The starting design is a 70-residue minibinder that lays two helices against its target, L-fucose mutarotase.

Target sequence: MLKSIDPLLSGACLHLLDEMGHGDQLGLVDRNFPAHRYGKPVIDLRGADTAAAARALFSVLPLDSFVTEPIRRMEIDDAPEKINESTAALQNLADAAHGAPVRIGSLERFAFYDAAQQAYAFVQTGETIGYSCYLIRKGVV

Starting design: MKSEEQREQLREEAQEGLVKYYKVMKRSPKSSELYKYYEQFFFNNIRILQEKGYPPEDYEGALALYEALQ

This is the structural model for those sequences.
């Protein structure tokens, strides 16, 4: 445990977030996402939902301001107009942490699986709401 | 198992979102992609507050502002 650091952020998590460079991507994914298949580091946050994990991550991880969509989500049933509670919470948290509007883009489900190959690491939550999966691009401070 | 602290954080974040997204809608043409994008998140925040059992006074002022904008 550290002062001024969200308790959800382990030393292993902080190490991975610090190693990420500008433009590297973090997968924030629900309990059913096949994170281990990718052969990248996986941080186990199955005690947290999407909002709690994102709140913790955004307290230290800057969002990329050099791209239109620093966050891209998995579409529900390949329908970009469908928004779940996890995405609504994430939008609020991203906008608050960034201090300016953050566009969350969307990807068809299999396109998301393909794009996830570019992730540096994954944070796997215990989120029970399906399709709560995101690729988050690290910015600069 | 959300704590009382996590519940209060969600409420505050949703309420801040209502204020921010109303301001974007007010300054944007209704036909613009920016207006349409944040209109859905404005109502997603209303939904969060309603479904989590927060009292109507936490969001009904924002709804009144939205209705006046129409």
């Amino acid at each position: 445990m550290l002062k001024s650091i969200d308790p959800l952020l382990s030393g292993a998590c902080l190490h991975l977030l610090d190693e990420m460079g500008h433009g590297d991507q973090l997968g924030l994914v629900d309990r059913n996402f096949p994170a281990h298949r990718y052969g990248k580091p996986v941080i186990d946050l199955r005690g947290a939902d999407t909002a709690a994990a994102a709140r913790a991550l955004f307290s230290v991880l800057p969002l990329d301001s050099f791209v239109t969509e620093p966050i891209r989500r998995m579409e529900i049933d390949d329908a970009p107009e469908k928004i779940n509670e996890s995405t609504a919470a994430l939008q609020n948290l991203a906008d608050a942490a960034h201090g300016a509007p953050v566009r969350i883009g969307s990807l068809e489900r299999f396109a998301f699986y393909d794009a996830a190959q570019q992730a540096y690491a994954f944070v796997q939550t215990g989120e029970t709401i399906g399709y709560s999966c995101y690729l988050i691009r690290k910015g600069v401070v | 198992m959300k704590s009382e602290e996590q519940r209060e954080q969600l409420r505050e974040e949703a309420q801040e979102g209502l204020v921010k997204y109303y301001k974007v809608m007010k300054r944007s043409p209704k036909s613009s992609e920016l207006y349409k994008y944040y209109e859905q998140f404005f109502f997603n925040n209303i939904r969060i507050l309603q479904e989590k059992g927060y009292p109507p006074e936490d969001y009904e002022g924002a709804l009144a502002l939205y209705e006046a904008l129409q």

The binder's first helix meets the target's Arg55 and the helical stretch from Gln91 to Ala96. Its second runs from the target's Arg103, past Gln91, to Ile83 and Glu85. All structures and binding outcomes here are computed predictions, not measurements. Each variant carries mutations in the binder and is compared with the reference, the best design so far.

Q: With Tyr37 to Phe and Phe41 to Tyr, is the variant a weaker or stronger partner?

A: Far weaker, the prediction says, and no reliable pose emerges. Tyr37 hydrogen-bonds to the target's Gln91 and Ile104 backbone, while Phe41 rests against its Ile83, Thr87, Ala88 and Gln91. Removing one hydroxyl or burying the other could be responsible.

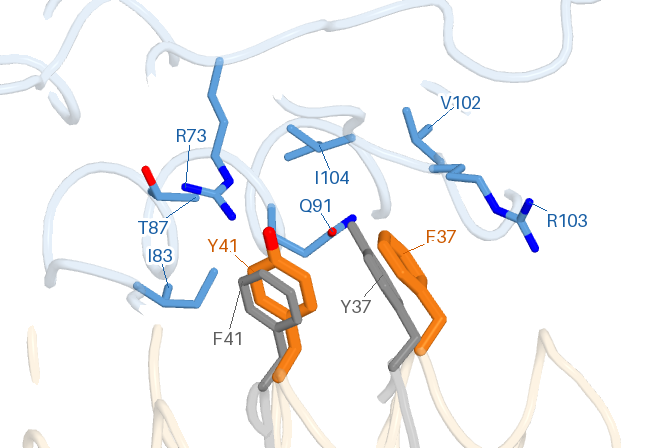
Tyr37 to Phe and Phe41 to Tyr near Ile83, Gln91 and Ile104, with old side chains gray, new ones orange and target residues blue. In every panel, a dashed line is a polar contact in that particular model; some don't hold up in repeat predictions, and the text doesn't count them.

Q: Does Glu16 to Asp with Tyr38 to Phe make a poorer binder than the reference?

A: No, an equivalent one is predicted. Position 16 only grazes the target's Ala96 to begin with. Ring 38 keeps the target's Pro101 and trades Gln91 for Arg103, which also gains a salt bridge from the binder's Glu33. The hydroxyl seems dispensable here.

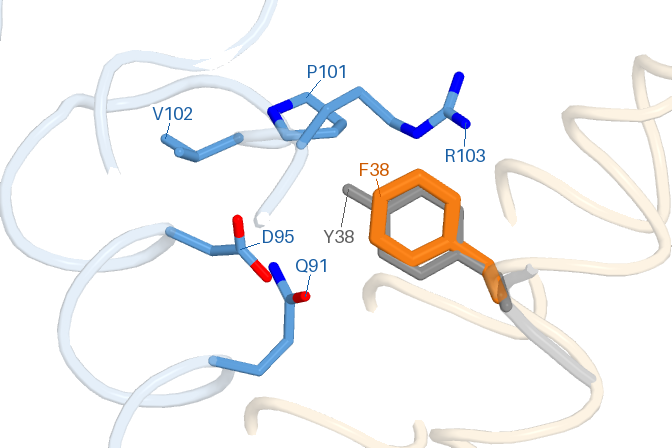
Tyr38 to Phe near the target's Gln91, Pro101 and Arg103.

Q: Is Glu13 to Tyr with Tyr37 to Arg harmful or helpful?

A: Very harmful, by prediction, leaving no dependable pose. Glu13's salt bridge to the target's Arg55 is removed, and a positive charge replaces the ring beside its Arg103. Either could be costly.

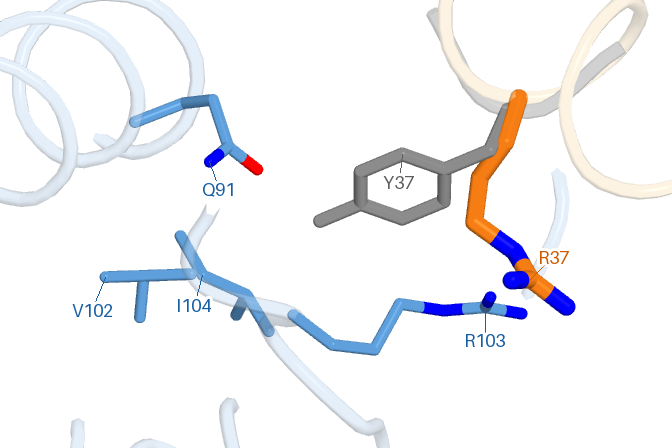
Tyr37 to Arg, overlaid on the earlier pose, near the target's Gln91, Arg103 and Ile104.

Q: Should Glu13 to Ala with Tyr38 to Val be considered a downgrade?

A: Yes, a steep predicted downgrade, with the binder's placement uncertain. Alanine cannot pair with the target's Arg55, and valine offers less surface than a ring to its Gln91 and Pro101. The two effects cannot be separated.

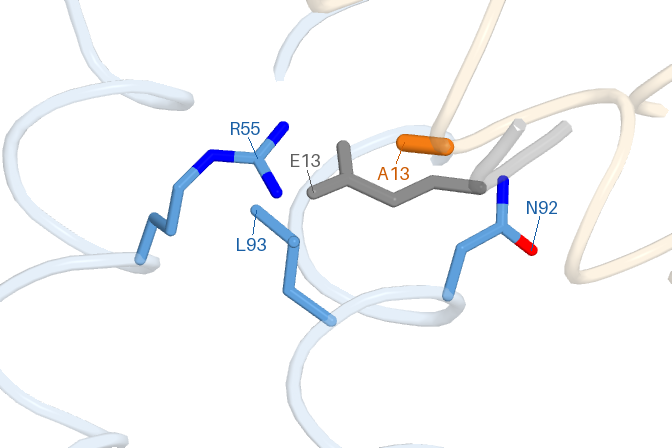
Glu13 to Ala near the target's Arg55 and Leu93.

Q: Does Gln40 to Asp make the binder bind better?

A: No, predicted binding falls sharply, and no convincing pose remains. Gln40 lies against the target's Ile83, near Glu81. A negative charge plausibly suits neither that hydrophobic side chain nor the neighboring acid.

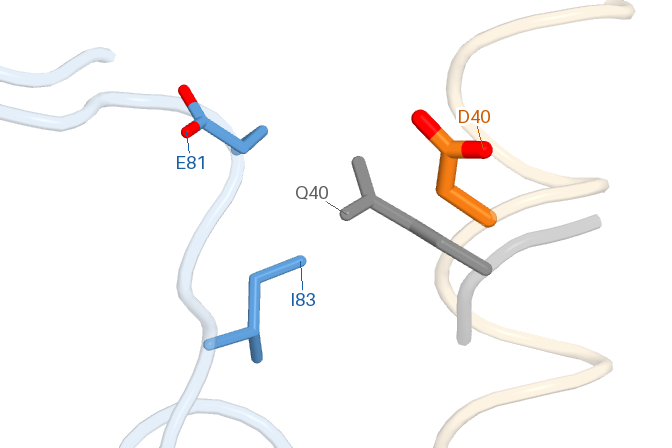
Gln40 to Asp near the target's Glu81 and Ile83.

Q: Is the Gln9 to Asp variant a weaker or stronger partner?

A: Much weaker in the model, which finds no trustworthy pose. Gln9 leans on the target's Arg55, where an acid might seem welcome, so the contacts leave this unexplained. Aspartate's short reach or poor helix-forming tendency may matter.

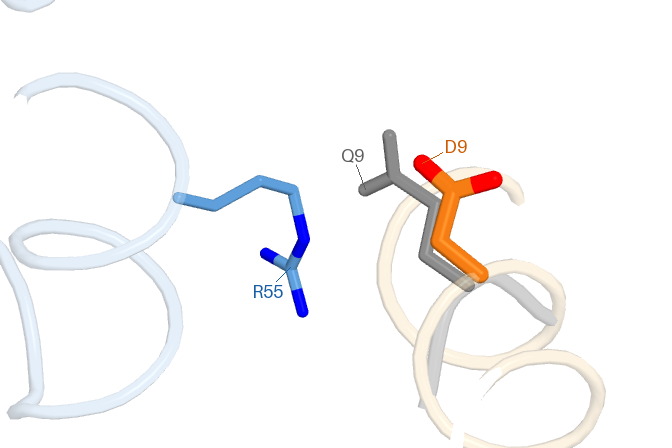
Gln9 to Asp, overlaid on the earlier pose, near the target's Arg55.

Q: Is the Lys20 to Arg variant a poorer binder than the reference?

A: No, it is predicted to be far better, and becomes the reference. Lys20 only brushes the target's Asp95 and Ala96, whereas arginine settles against both, perhaps helped by its broad, positive tip. The binder's Tyr38 gains contact with Asp95, and its Tyr21 trades hydrogen bonds to Asp95 and the Gln91 backbone for packing against Asn92.

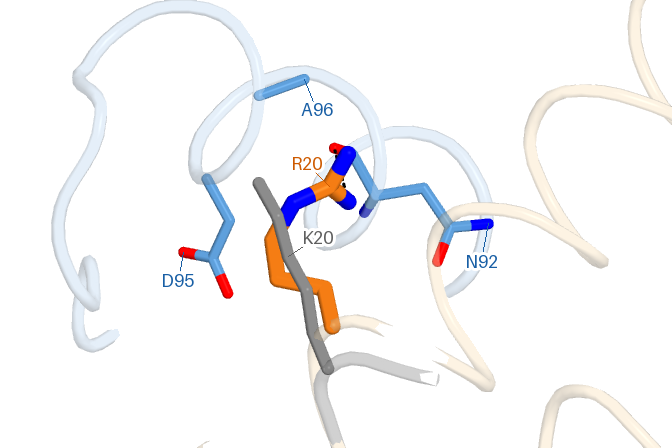
Lys20 to Arg near the target's Asp95 and Ala96.

Q: Is Tyr21 to Glu with Lys52 to Ala harmful or helpful?

A: Harmful, the model suggests. Tyr21 covers the target's Gln91 and Asn92 and hydrogen-bonds to the latter, which glutamate hardly reaches. Ala52 gives up the salt bridge to the target's Glu85. A new hydrogen bond from the binder's Tyr38 to Gln91 apparently cannot offset the combined losses.

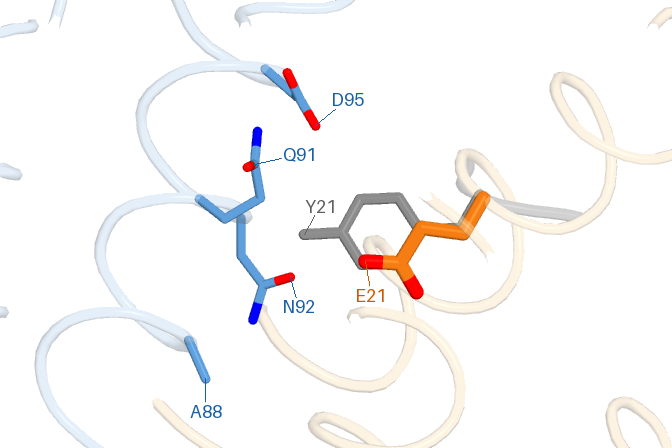
Tyr21 to Glu near the target's Gln91 and Asn92.

Q: Should Leu10 to Glu with Asn44 to Lys count as a downgrade?

A: No, a predicted upgrade, and both mutations enter the reference. Asn44 simply touches the target's Ile83. The longer lysine also reaches Asn84 and hydrogen-bonds to the Ile83 backbone, as the binder's Arg47 ceases to. The binder's Tyr38 gains a hydrogen bond to the target's Gln91. Position 10, previously scarcely engaged, now puts an acid near the target's Asp49, so Lys44 looks the likelier contributor, though it is not tested alone.

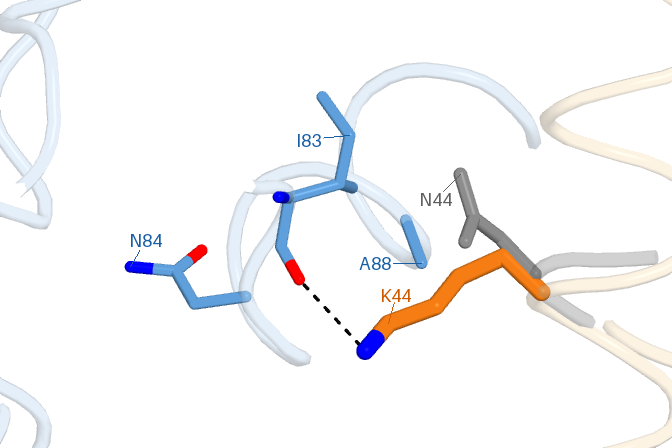
Asn44 to Lys near the target's Ile83 and Asn84.

Q: Does Lys2 to Glu with Glu10 to Asp improve binding?

A: No, computed binding is far worse. Asp10 gains a salt bridge to the target's Arg55, but Glu2 loses the one to its Asp49. Leaving that acid without a positive partner may outweigh the gain.

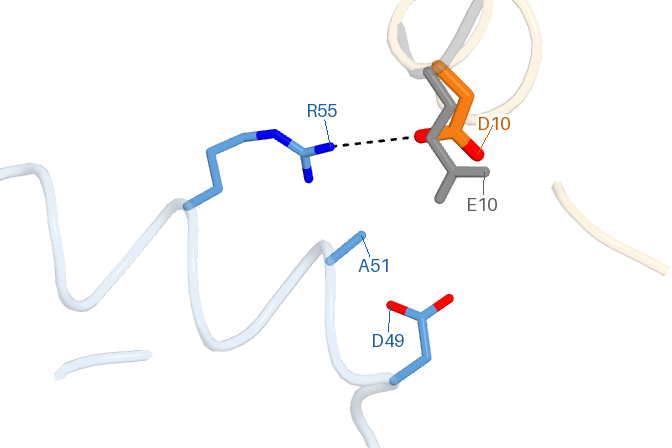
Glu10 to Asp near the target's Asp49 and Arg55.

Q: With Glu10 to Asp and Gln40 to Ala, is the variant a weaker or stronger partner?

A: Neither, by prediction. Asp10 again pairs with the target's Arg55, while staying near Asp49, which points to Glu2 as the previous variant's problem. Position 40 touches the target's Ile83 lightly before and after, suggesting that Asp40 suffers from what it introduces more than from the missing glutamine.

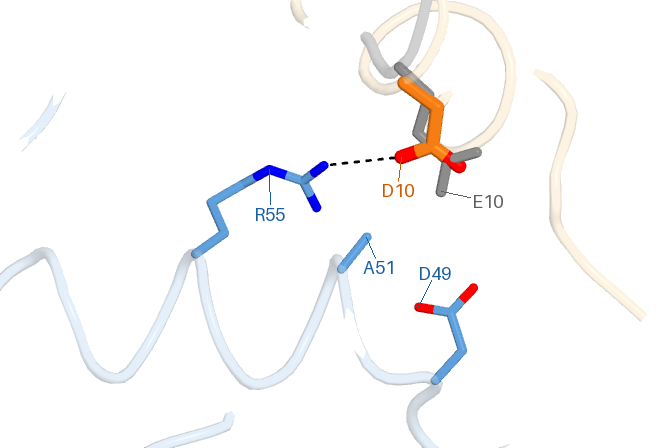
Glu10 to Asp near the target's Asp49, Ala51 and Arg55.

Q: Is the Glu13 to Trp variant a poorer binder than the reference?

A: Yes, it is predicted to be poorer. Tryptophan leaves the target's Arg55 and Leu93 for Ala88, Ala89 and a backbone hydrogen bond with Asn92. The binder's Lys2 and Gln9 also lose their contacts. New packing seems a poor substitute for the salt bridges.

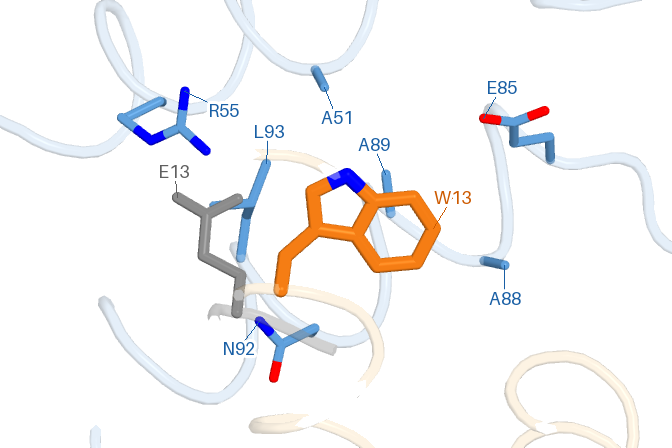
Glu13 to Trp near the target's Arg55, Ala88, Ala89 and Asn92.

Q: Is Tyr21 to His with Phe41 to Glu harmful or helpful?

A: Severely harmful in the model, with no clear pose. A smaller ring replaces tyrosine at the target's Asn92, and a charge replaces the phenyl ring over its Ile83 and Ala88. Burying that charge is probably costly, but neither mutation is isolated.

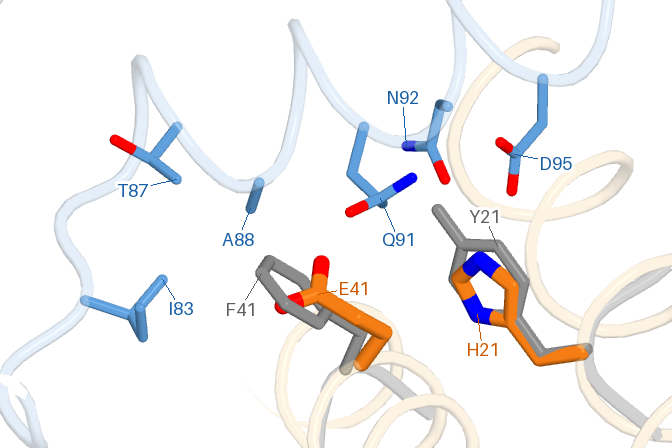
Tyr21 to His and Phe41 to Glu, overlaid on the earlier pose, near the target's Ile83, Ala88 and Asn92.

Q: Is Glu10 to Lys with Arg20 to Pro a downgrade?

A: No, a predicted lateral move, so the reference stays. Lys10 turns repulsion from the target's Asp49 into a salt bridge, though the binder's Lys2 and Gln9 lose their contacts. Pro20 abandons the target's Asp95 and Ala96 and just skims Asn92. Gain and loss may cancel, although proline is usually unwelcome in a helix.

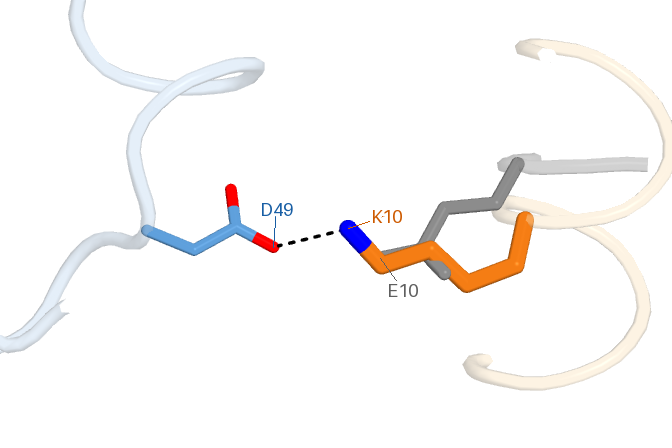
Glu10 to Lys near the target's Asp49, with the old binder overlaid on the new pose.

Q: Does Glu13 to Tyr alone improve binding?

A: No, predicted binding drops steeply. Tyrosine contacts the target's Ala51 and Leu93 and hydrogen-bonds to Arg55, but the salt bridge is gone. The binder's Gln9 also leaves Arg55, while its Glu16 gains a hydrogen bond to the target's Asn92. As with tryptophan, the missing charge seems to matter most.

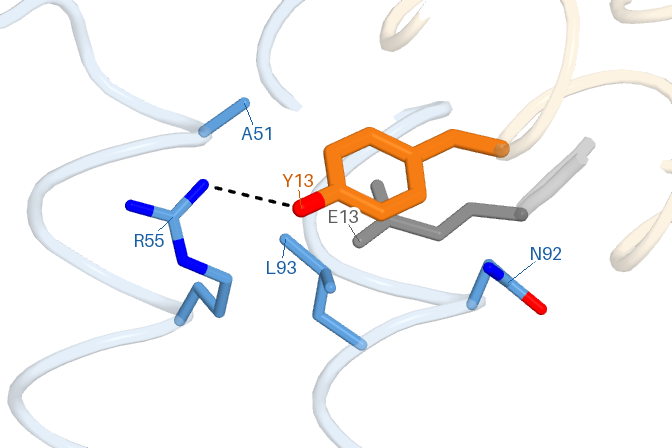
Glu13 to Tyr near the target's Ala51, Arg55 and Leu93.

Q: Is the variant with only Tyr37 to Arg a weaker or stronger partner?

A: Far weaker, as modelled. Arginine loses the hydrogen bonds to the target's Gln91 and Ile104 and sits against Arg103, where like charges probably repel. The binder's Tyr38 loses its hydrogen bond to the target's Val102 backbone, and a new one from the binder's Gln40 to the Glu81 backbone seems small compensation.

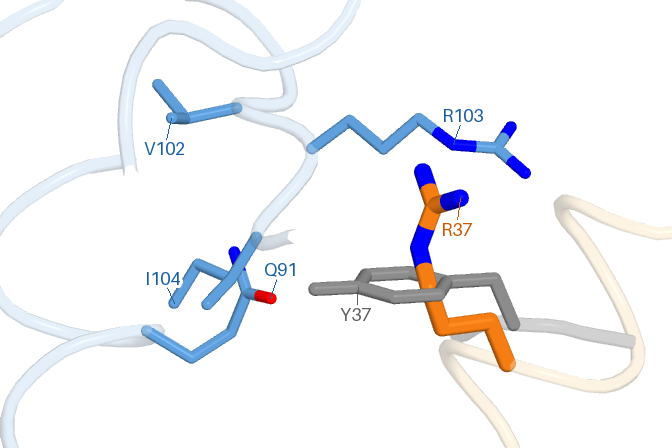
Tyr37 to Arg near the target's Gln91, Arg103 and Ile104.

Q: Is the Phe41 to Thr variant a poorer binder than the reference?

A: Yes, a poorer one is expected. Threonine keeps only the target's Gln91, presumably being too small to cover Ile83, Thr87 and Ala88. The binder's Tyr38 and Lys44 also lose contacts, although its Val24 and Leu34 now reach the target's Pro101.

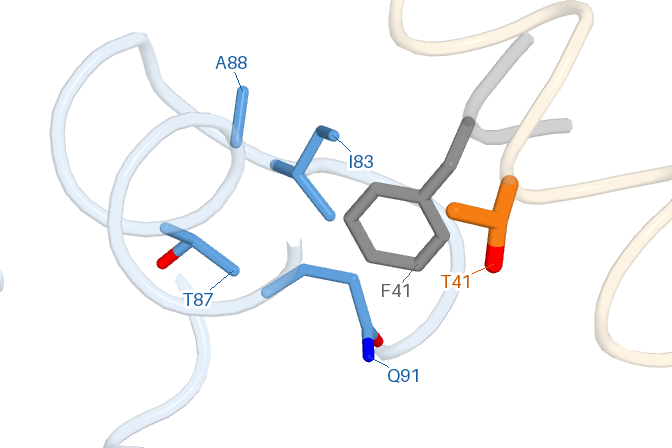
Phe41 to Thr near the target's Ile83, Thr87, Ala88 and Gln91.

The best design overall carries Leu10 to Glu, Lys20 to Arg and Asn44 to Lys. It has a confidently modelled interface and is predicted to bind far better than the start.

Final design: MKSEEQREQEREEAQEGLVRYYKVMKRSPKSSELYKYYEQFFFKNIRILQEKGYPPEDYEGALALYEALQ

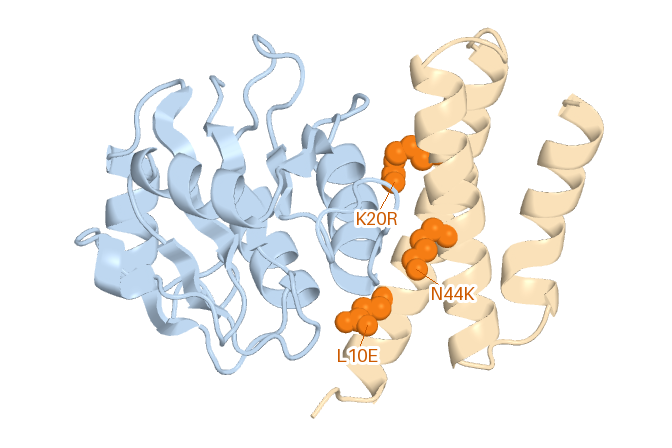
The final complex, with the target pale blue, the binder pale orange and the mutated side chains as orange spheres.

The predictions favor an aromatic cluster around the target's Gln91 and Asn92: binder Tyr21, Tyr37 reaching the Ile104 backbone, a ring at 38, and Phe41 over Ile83, Thr87 and Ala88. Around it, they favor complementary charges, with binder Glu13 against Arg55 and a lysine facing Asp49. Binder Arg20 at Asp95 and Ala96 brings the clearest gain, though a variant with Lys10 manages without it. Binder Lys44 at the Ile83 backbone and Lys52 at Glu85 also look useful, but are tested only in paired mutations.

The predictions argue against aspartate at binder positions 9 and 40, large aromatics at 13, arginine at 37, a small polar residue at 41 and, probably, an acid at 2.